# Fitting a minibinder to a DUF1488 protein

An exposed stretch of beta strands poses a mixed chemical problem. On this DUF1488 domain-containing protein from an unclassified Variovorax, the strands offer greasy side chains, while the surrounding loops carry an aspartate, an arginine and a tyrosine. A binder has to cover the oily surface without stranding the polar groups around it.

Target sequence: MTSDAIYCFDRASVLFSIYPDGLTGRRVIAEISEDALRDLFGATGGGDSLVQACREHFGVIEQTALHHHRRDPTRPVALVTDDFSVSAVVSEA

Starting binder, a helical miniprotein of 92 residues: SDLELVEEKLEELKKFIDKFKNGDLSAFEDIYFGMAELLKFRGILHIKNRELLLEYAESVEKFMKENKIPEIKIENLEKLLKRIKKFFEENN

The predicted pose of the binder on its target:
């Protein structure tokens, strides 16, 4: 699912897709900041490392993005470090 | 049906490509992710749909190279085009 994630230098984020209504439904493009990927998900370098961290931890990242979208579908999903609980990250690992 | 879904997604992709070629560069990500999602559906393997996706991808790449589009977007699309070609070589 996350093989299509891409680093966006202009936004300092990794972009990815979520499917709130299942794979046959609508696509929502979401992002996670490079800081969140470094702080929480082990990214250690540039864009390739950031994308890989997003892929390796996509379960919790996707779940968090879906939660944000379902709470407010009219707002873009832009995840930062504070959007993740330590408990959720540890449980995913 | 899966075939009808793929046909609808190809139509939506064409609309984003048209927006992009008309100067709406914000459509790039919808083009990129739209192409990538099509590989998840078996209906893309039908010869007509495969040919159309390849035509769209090559058309966007050509447009980006002929215009002043940021090099990083071209690189991302080139990587995606290689994935698409490899996918079709591996799945008949």
């Amino acid at each position: 699912m996350t093989s299509d994630a891409i680093y966006c230098f202009d936004r300092a984020s990794v972009l990815f897709s979520i499917y709130p209504d299942g794979l046959t439904g609508r696509r929502v493009i979401a992002e996670i900041s490079e800081d969140a990927l470094r702080d929480l998900f082990g990214a250690t370098g540039g864009g390739d490392s950031l994308v890989q961290a997003c892929r390796e931890h996509f379960g919790v990242i996707e779940q968090t993005a879906l939660h944000h979208h379902r709470r407010d579908p009219t707002r873009p999903v832009a995840l930062v470090t504070d959007d993740f609980s330590v408990s959720a990250v540890v449980s995913e690992a | 049906s899966d075939l009808e879904l793929v046909e609808e997604k190809l139509e939506e992709l064409k609309k984003f490509i048209d927006k992009f070629k008309n100067g709406d560069l914000s459509a790039f990500e919808d083009i990129y992710f739209g192409m990538a999602e099509l590989l998840k559906f078996r209906g893309i393997l039908h010869i007509k749909n495969r040919e159309l996706l390849l035509e769209y991808a090559e058309s966007v790449e050509k447009f980006m190279k002929e215009n002043k589009i940021p090099e990083i977007k071209i690189e991302n699309l080139e990587k995606l085009l290689k994935r698409i070609k490899k996918f079709f070589e591996e799945n008949n």

All structures and binding effects here are model predictions, not experimental findings.

At the start, the binder's second helix lay across the site, with F33 against the target's strands and D30 and E37 forming salt bridges to target R27. Each round mutated the incumbent, the best design so far, and was judged against it.

## Round 1: E29->P and K73->H

With E29->P and K73->H, the binder's predicted hold on the target was firmer, and the variant became the incumbent. Binder E29, in helix 2, had touched target L15. Proline kept that contact and added target I29, plausibly because a compact nonpolar ring suits this greasy patch better than a carboxylate. Binder F33 also gained target A5 and S17. Position 73, in helix 4, had no steady contact either way, though its contribution was not isolated.

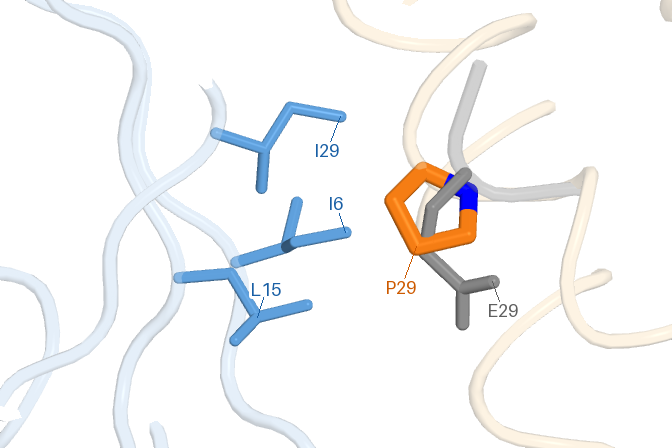
E29->P beside target I6, L15 and I29, with the old side chain gray, the new one orange and target residues blue. Each close-up shows one of several predicted models, with close polar atoms joined by dashes; a bond that most other predictions lack is treated as absent in the text.

## Round 2: D30->F and F33->V

Making D30->F and F33->V sent predicted binding sharply down, and the incumbent stayed. No reliable pose emerged. Binder D30 had paired with target R27, and F33 had spread across target I6, L15, F16, I29 and their neighbors. Losing the charge or shrinking the ring could each have been responsible.

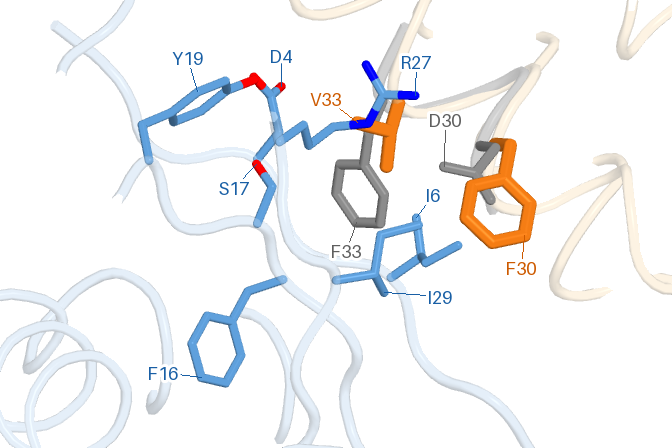
F33->V and D30->F overlaid on the earlier pose, near target I6, F16, R27 and I29.

## Round 3: E37->R and F41->T

Once introduced, E37->R and F41->T severely impaired modelled binding and were dropped. Binder E37 had hydrogen-bonded to target Y19 and paired with R27, while F41, in a loop, rested on target L23. The variant could not be placed with confidence. Arginine facing arginine may have been repulsive, and threonine offered less nonpolar surface.

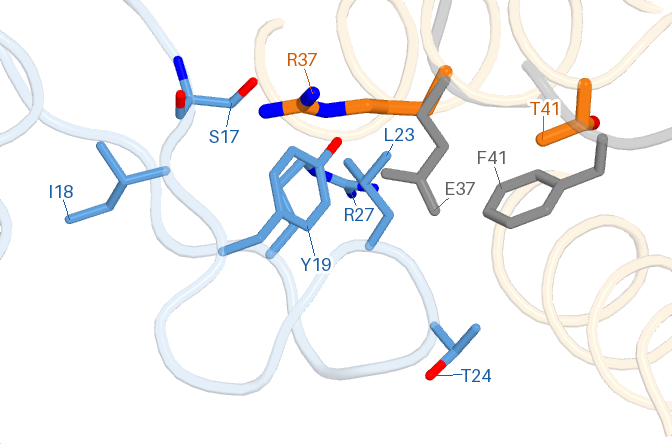
E37->R and F41->T overlaid on the earlier pose, near target Y19, L23 and R27.

## Round 4: F33->G and R83->H

The predicted grip of the F33->G, R83->H variant was far looser, so it was discarded. Its pose was unresolved. Glycine removed the binder's central ring and tends to destabilize helices. Histidine, shorter and mostly neutral, was probably a poor substitute for binder R83, which reached from helix 4 to form a salt bridge with target D4.

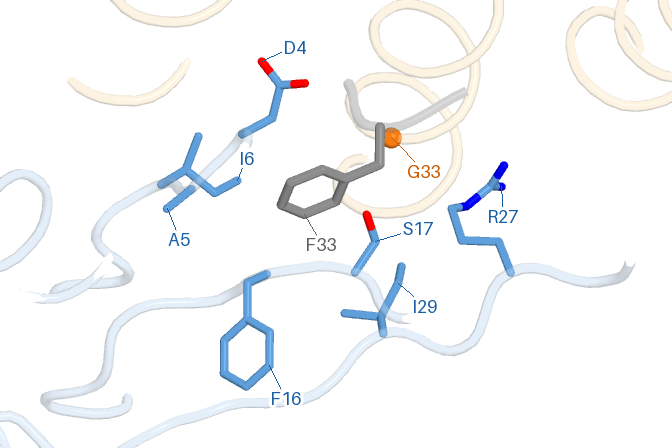
F33->G overlaid on the earlier pose, near target D4, I6, F16 and I29.

## Round 5: L5->S and N76->D

With L5->S and N76->D, expected binding fell steeply, and neither was kept. Binder L5, in helix 1, had leaned on target T24, and N76, in helix 4, on target I6. There was no trustworthy pose to inspect, but serine gave up nonpolar bulk, and a charge beside isoleucine may have been costly.

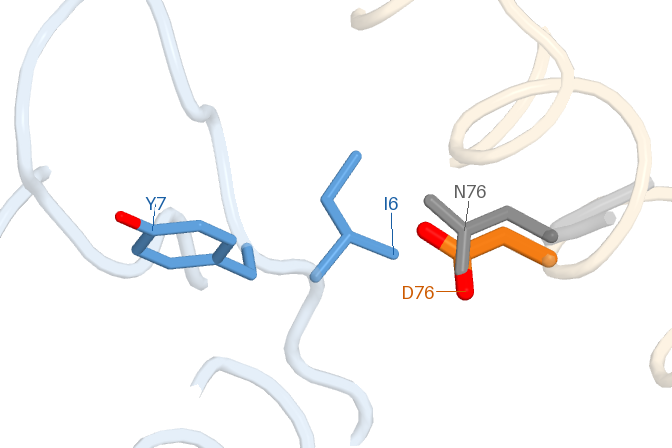
N76->D overlaid on the earlier pose, near target I6 and Y7.

## Round 6: D30->H and R83->Y

Introducing D30->H and R83->Y greatly weakened predicted binding, leaving the incumbent in place. Binder H30 still hydrogen-bonded to target R27, but the salt bridge was gone. Y83 only grazed target M1, where arginine had paired with D4. A new bridge from binder E12 to target R27 apparently could not compensate.

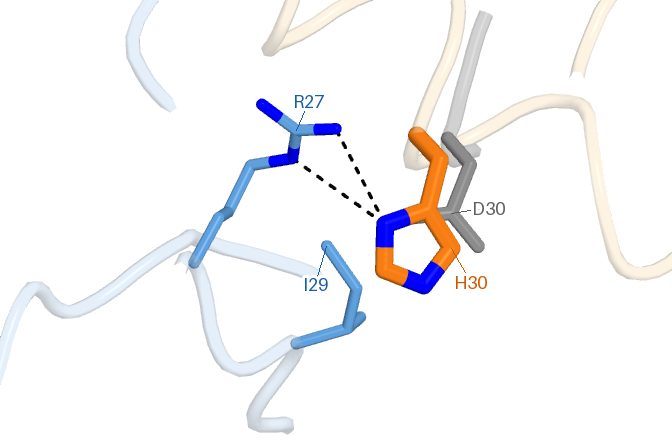
D30->H beside target R27 and I29.

## Round 7: D2->E and K40->R

D2->E and K40->R gave a firmer modelled hold and were carried forward. Binder K40, in helix 2, had only brushed target T2, D4 and L23. Arginine lay against target Y19 and hydrogen-bonded to it, as its flat, donor-rich tip is well suited to do, and binder F41 picked up target T24. Binder position 2 had no steady contact before or after, making R40 the likelier, though unproven, cause.

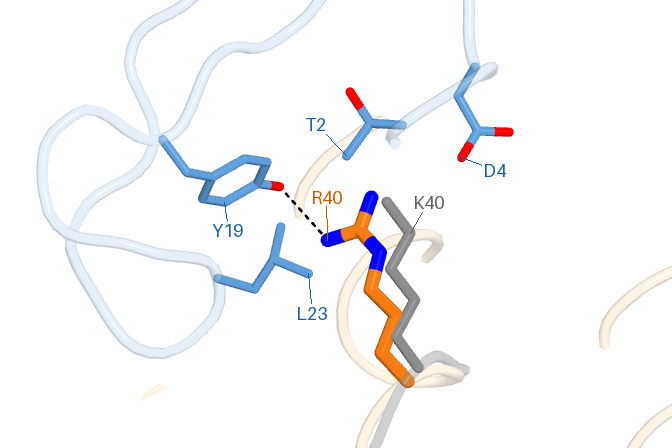
K40->R among target T2, D4, Y19 and L23.

## Round 8: I47->E and K79->E

After I47->E and K79->E, predicted binding stayed about level, and the incumbent remained. Binder I47, in helix 3, had no steady target contact, and K79, in helix 4, only skimmed target D48. Neither glutamate engaged the target, suggesting that these positions had little at stake.

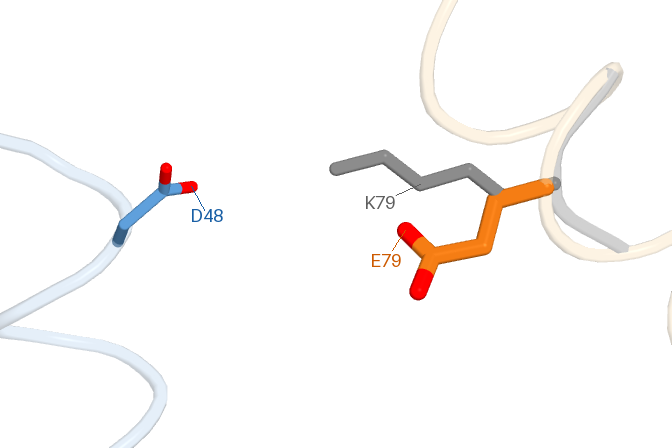
K79->E near target D48.

## Round 9: L5->T and D30->L

L5->T and D30->L badly impaired computed binding and were rejected. Binder T5 lost leucine's contact with target T24. L30 kept the backbone hydrogen bond to target R27 and the packing against I29, but could not form a salt bridge. As with histidine, those remaining contacts seemed insufficient, although the change at position 5 clouded the comparison.

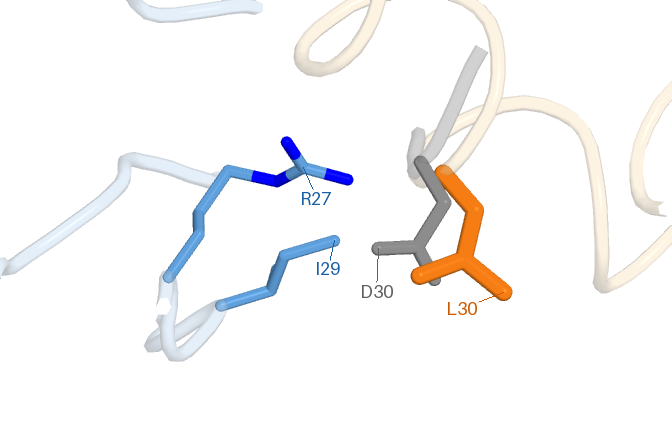
D30->L beside target R27 and I29.

## Round 10: D30->L and F33->Y

Against the incumbent, D30->L with F33->Y had a much looser predicted hold and was set aside. No convincing pose was found. Binder position 30 again lacked a charge for target R27, and tyrosine may have pushed a hydroxyl into the snug surface that F33 covered. Since D30->L had already accompanied a large drop, this said little about tyrosine alone.

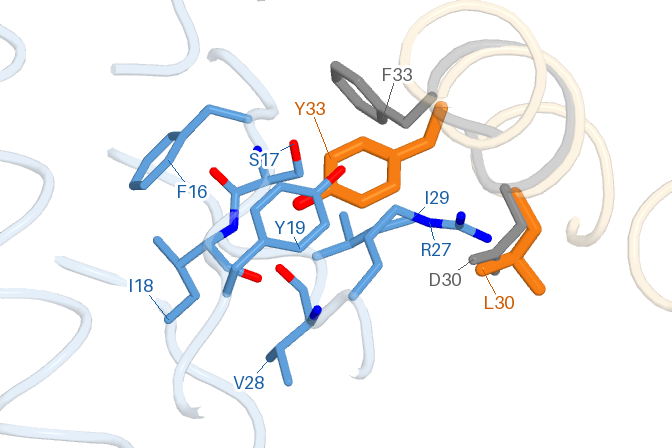
F33->Y and D30->L overlaid on the earlier pose, near target F16, S17, R27 and I29.

## Round 11: R40->K and R83->E

Making R40->K and R83->E drove modelled binding far down, and the arginines were retained. Binder K40 left target Y19 to pair with D4, while E83 lost the bridge to D4 and lay against target T2. Binder K79 gained a bridge to target D48, but these new pairs appeared to be a poor trade.

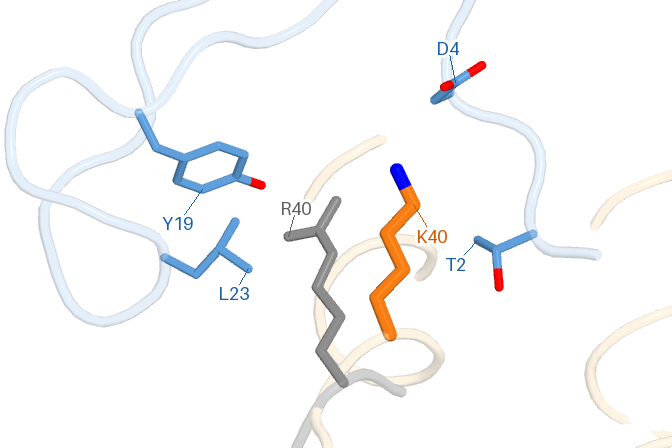
R40->K among target T2, D4, Y19 and L23.

## Round 12: E37->N and R83->K

In this binder, E37->N and R83->K strongly reduced predicted binding and were not adopted. The pose became uncertain. Asparagine lacked the charge that binder E37 presented to target R27. Lysine kept a positive charge for target D4, so either the loss at 37 dominated or arginine's shape mattered at 83 too.

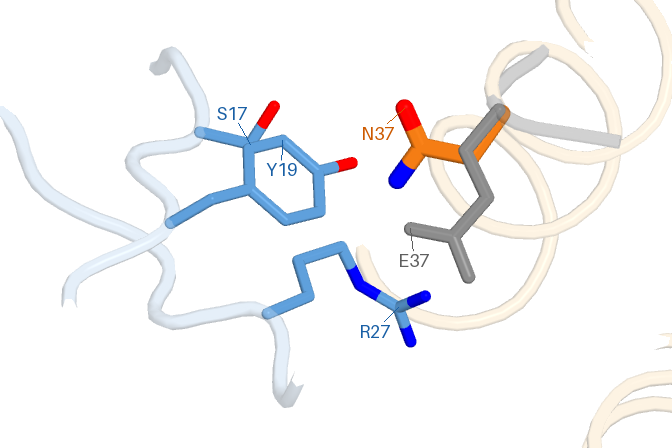
E37->N overlaid on the earlier pose, near target S17, Y19 and R27.

## Round 13: L5->Y and F33->V

The L5->Y, F33->V variant's computed grip was far weaker, and the incumbent stood. The binder adopted a different pose: Y5 hydrogen-bonded to target Q63 instead of touching T24, and V33 left the strands for target V60 and V89. Valine may have been too small to secure the original arrangement.

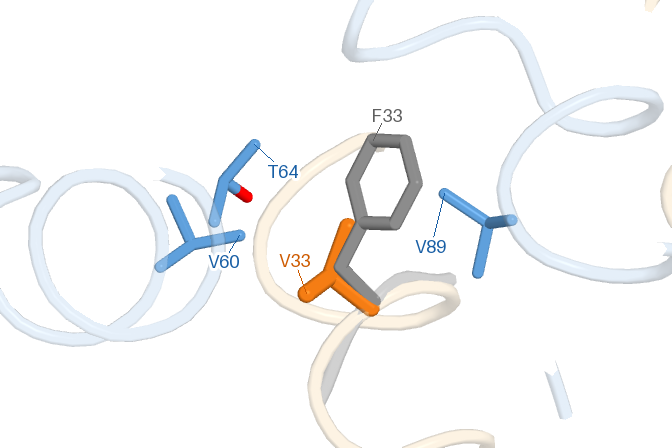
F33->V with the old binder overlaid on the new pose, near target V60, T64 and V89.

## Round 14: E37->D and R83->E

With E37->D and R83->E, expected binding dropped a long way, so both were discarded. Binder D37 preserved glutamate's contacts with target Y19 and R27, but R40 slipped from Y19 to L23. E83 lost the bridge to target D4 and scarcely reached M1. The charge reversal was an obvious suspect, though the shorter acid might also have unsettled R40.

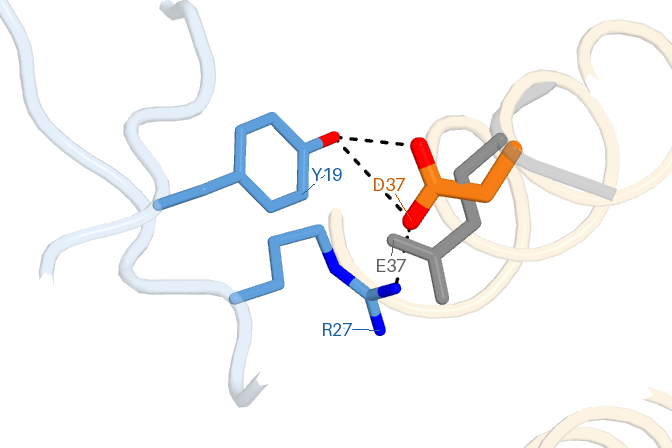
E37->D beside target Y19 and R27.

## Round 15: F28->L and D30->K

Introducing F28->L and D30->K did heavy damage to predicted binding, and the incumbent was unchanged. No dependable pose remained. Binder F28, in helix 2, had rested on target I6, and leucine offered less surface. Lysine put a positive charge where aspartate had paired with target R27, probably turning attraction into repulsion.

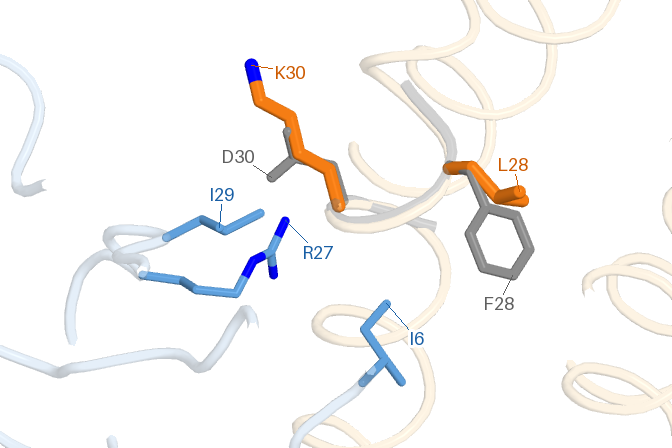
D30->K and F28->L overlaid on the earlier pose, near target I6, R27 and I29.

## Round 16: E71->K and I72->Q

E71->K and I72->Q tightened the predicted hold and produced a new incumbent. Binder I72, in helix 4, had barely reached target Y7 and F9. Glutamine hydrogen-bonded to the backbone of both and nestled against target C8, while binder A36 gained contact with target D4. An amide can satisfy exposed backbone groups as isoleucine cannot, which likely explained the gain. Position 71 made no steady contact, but was not tested separately.

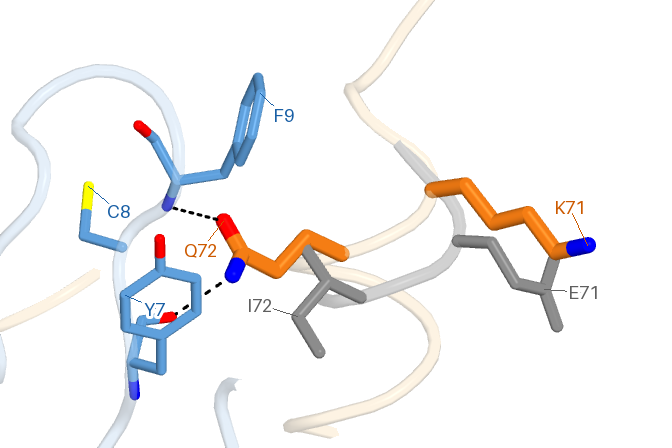
I72->Q and E71->K near target Y7, C8 and F9.

## Round 17: L5->E and F33->L

Making L5->E and F33->L lowered modelled binding greatly, and neither was kept. Binder E5 hardly touched target T24. L33 still met target D4, L15, F16 and I29 but lost A5, I6 and S17, and binder D30 lost its backbone hydrogen bond to target R27. Leucine seemed unable to cover the same ground as a flat ring.

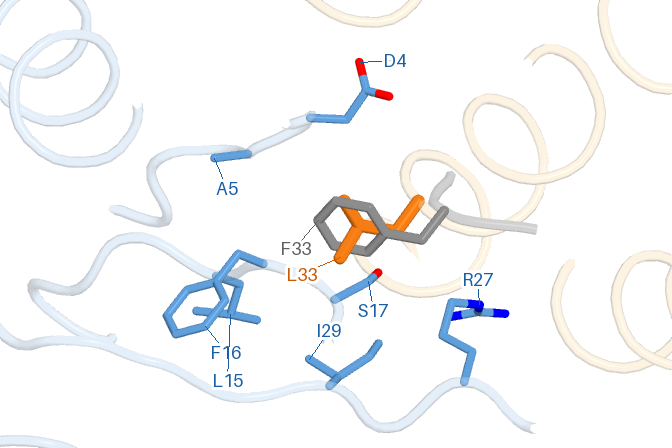
F33->L among target D4, A5, L15, F16, S17 and I29.

## Round 18: P29->E and R40->K

Restoring the starting residues with P29->E and R40->K impaired predicted binding, so the incumbent stayed. Binder E29 lost target I29, F33 gave up target A5 and S17, and K40 traded target Y19 for D4 and L23. Because the partner mutations from rounds 1 and 7 remained, this supported a benefit from P29, R40 or both.

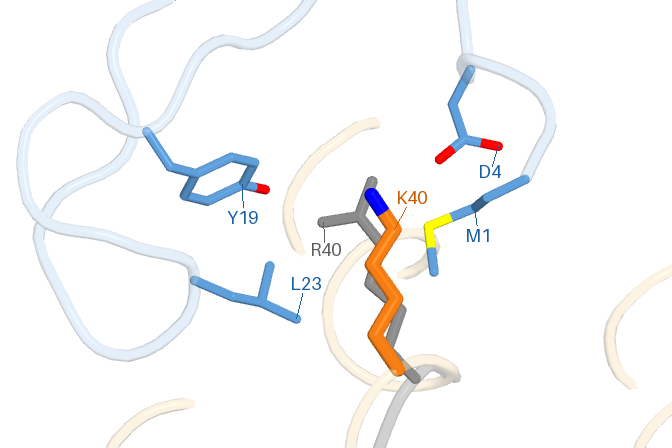
R40->K among target M1, D4, Y19 and L23.

## The final design

The best design came from round 16 and carried D2->E, E29->P, K40->R, E71->K, I72->Q and K73->H. Its interface was confidently modelled, and it was predicted to bind far better than the start.

Final sequence: SELELVEEKLEELKKFIDKFKNGDLSAFPDIYFGMAELLRFRGILHIKNRELLLEYAESVEKFMKENKIPKQHIENLEKLLKRIKKFFEENN

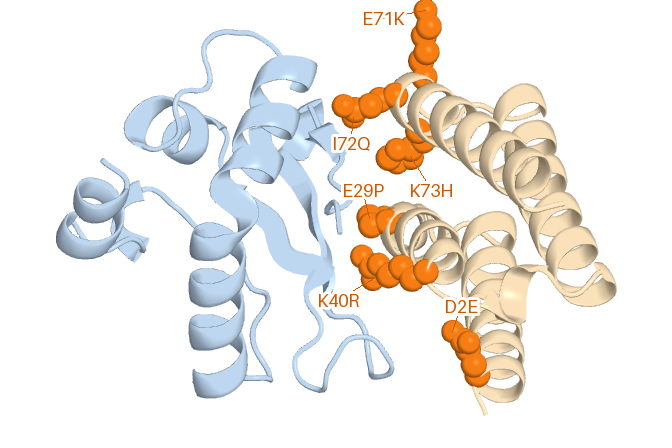
The final complex, with the target pale blue, the binder pale orange and side chains that differ from the start as orange spheres.

## What this target wants

Mutations always came in pairs, so preferences at single positions are inferences. The predictions favor phenylalanine at binder position 33, spread over target I6, L15, F16 and I29, with a compact proline beside it at 29. Around that center they favor acids at binder 30 and 37 for target R27, arginine at 40 for target Y19, arginine at 83 for target D4, and glutamine at 72 for the backbone of target Y7 and F9. Binder L5 on target T24 and N76 on target I6 appear worth keeping, while positions 47 and 79 look tolerant.

The predictions argue against shrinking the ring at binder 33, neutralizing or reversing the charges that face target R27 and D4, and assuming that lysine can stand in for arginine.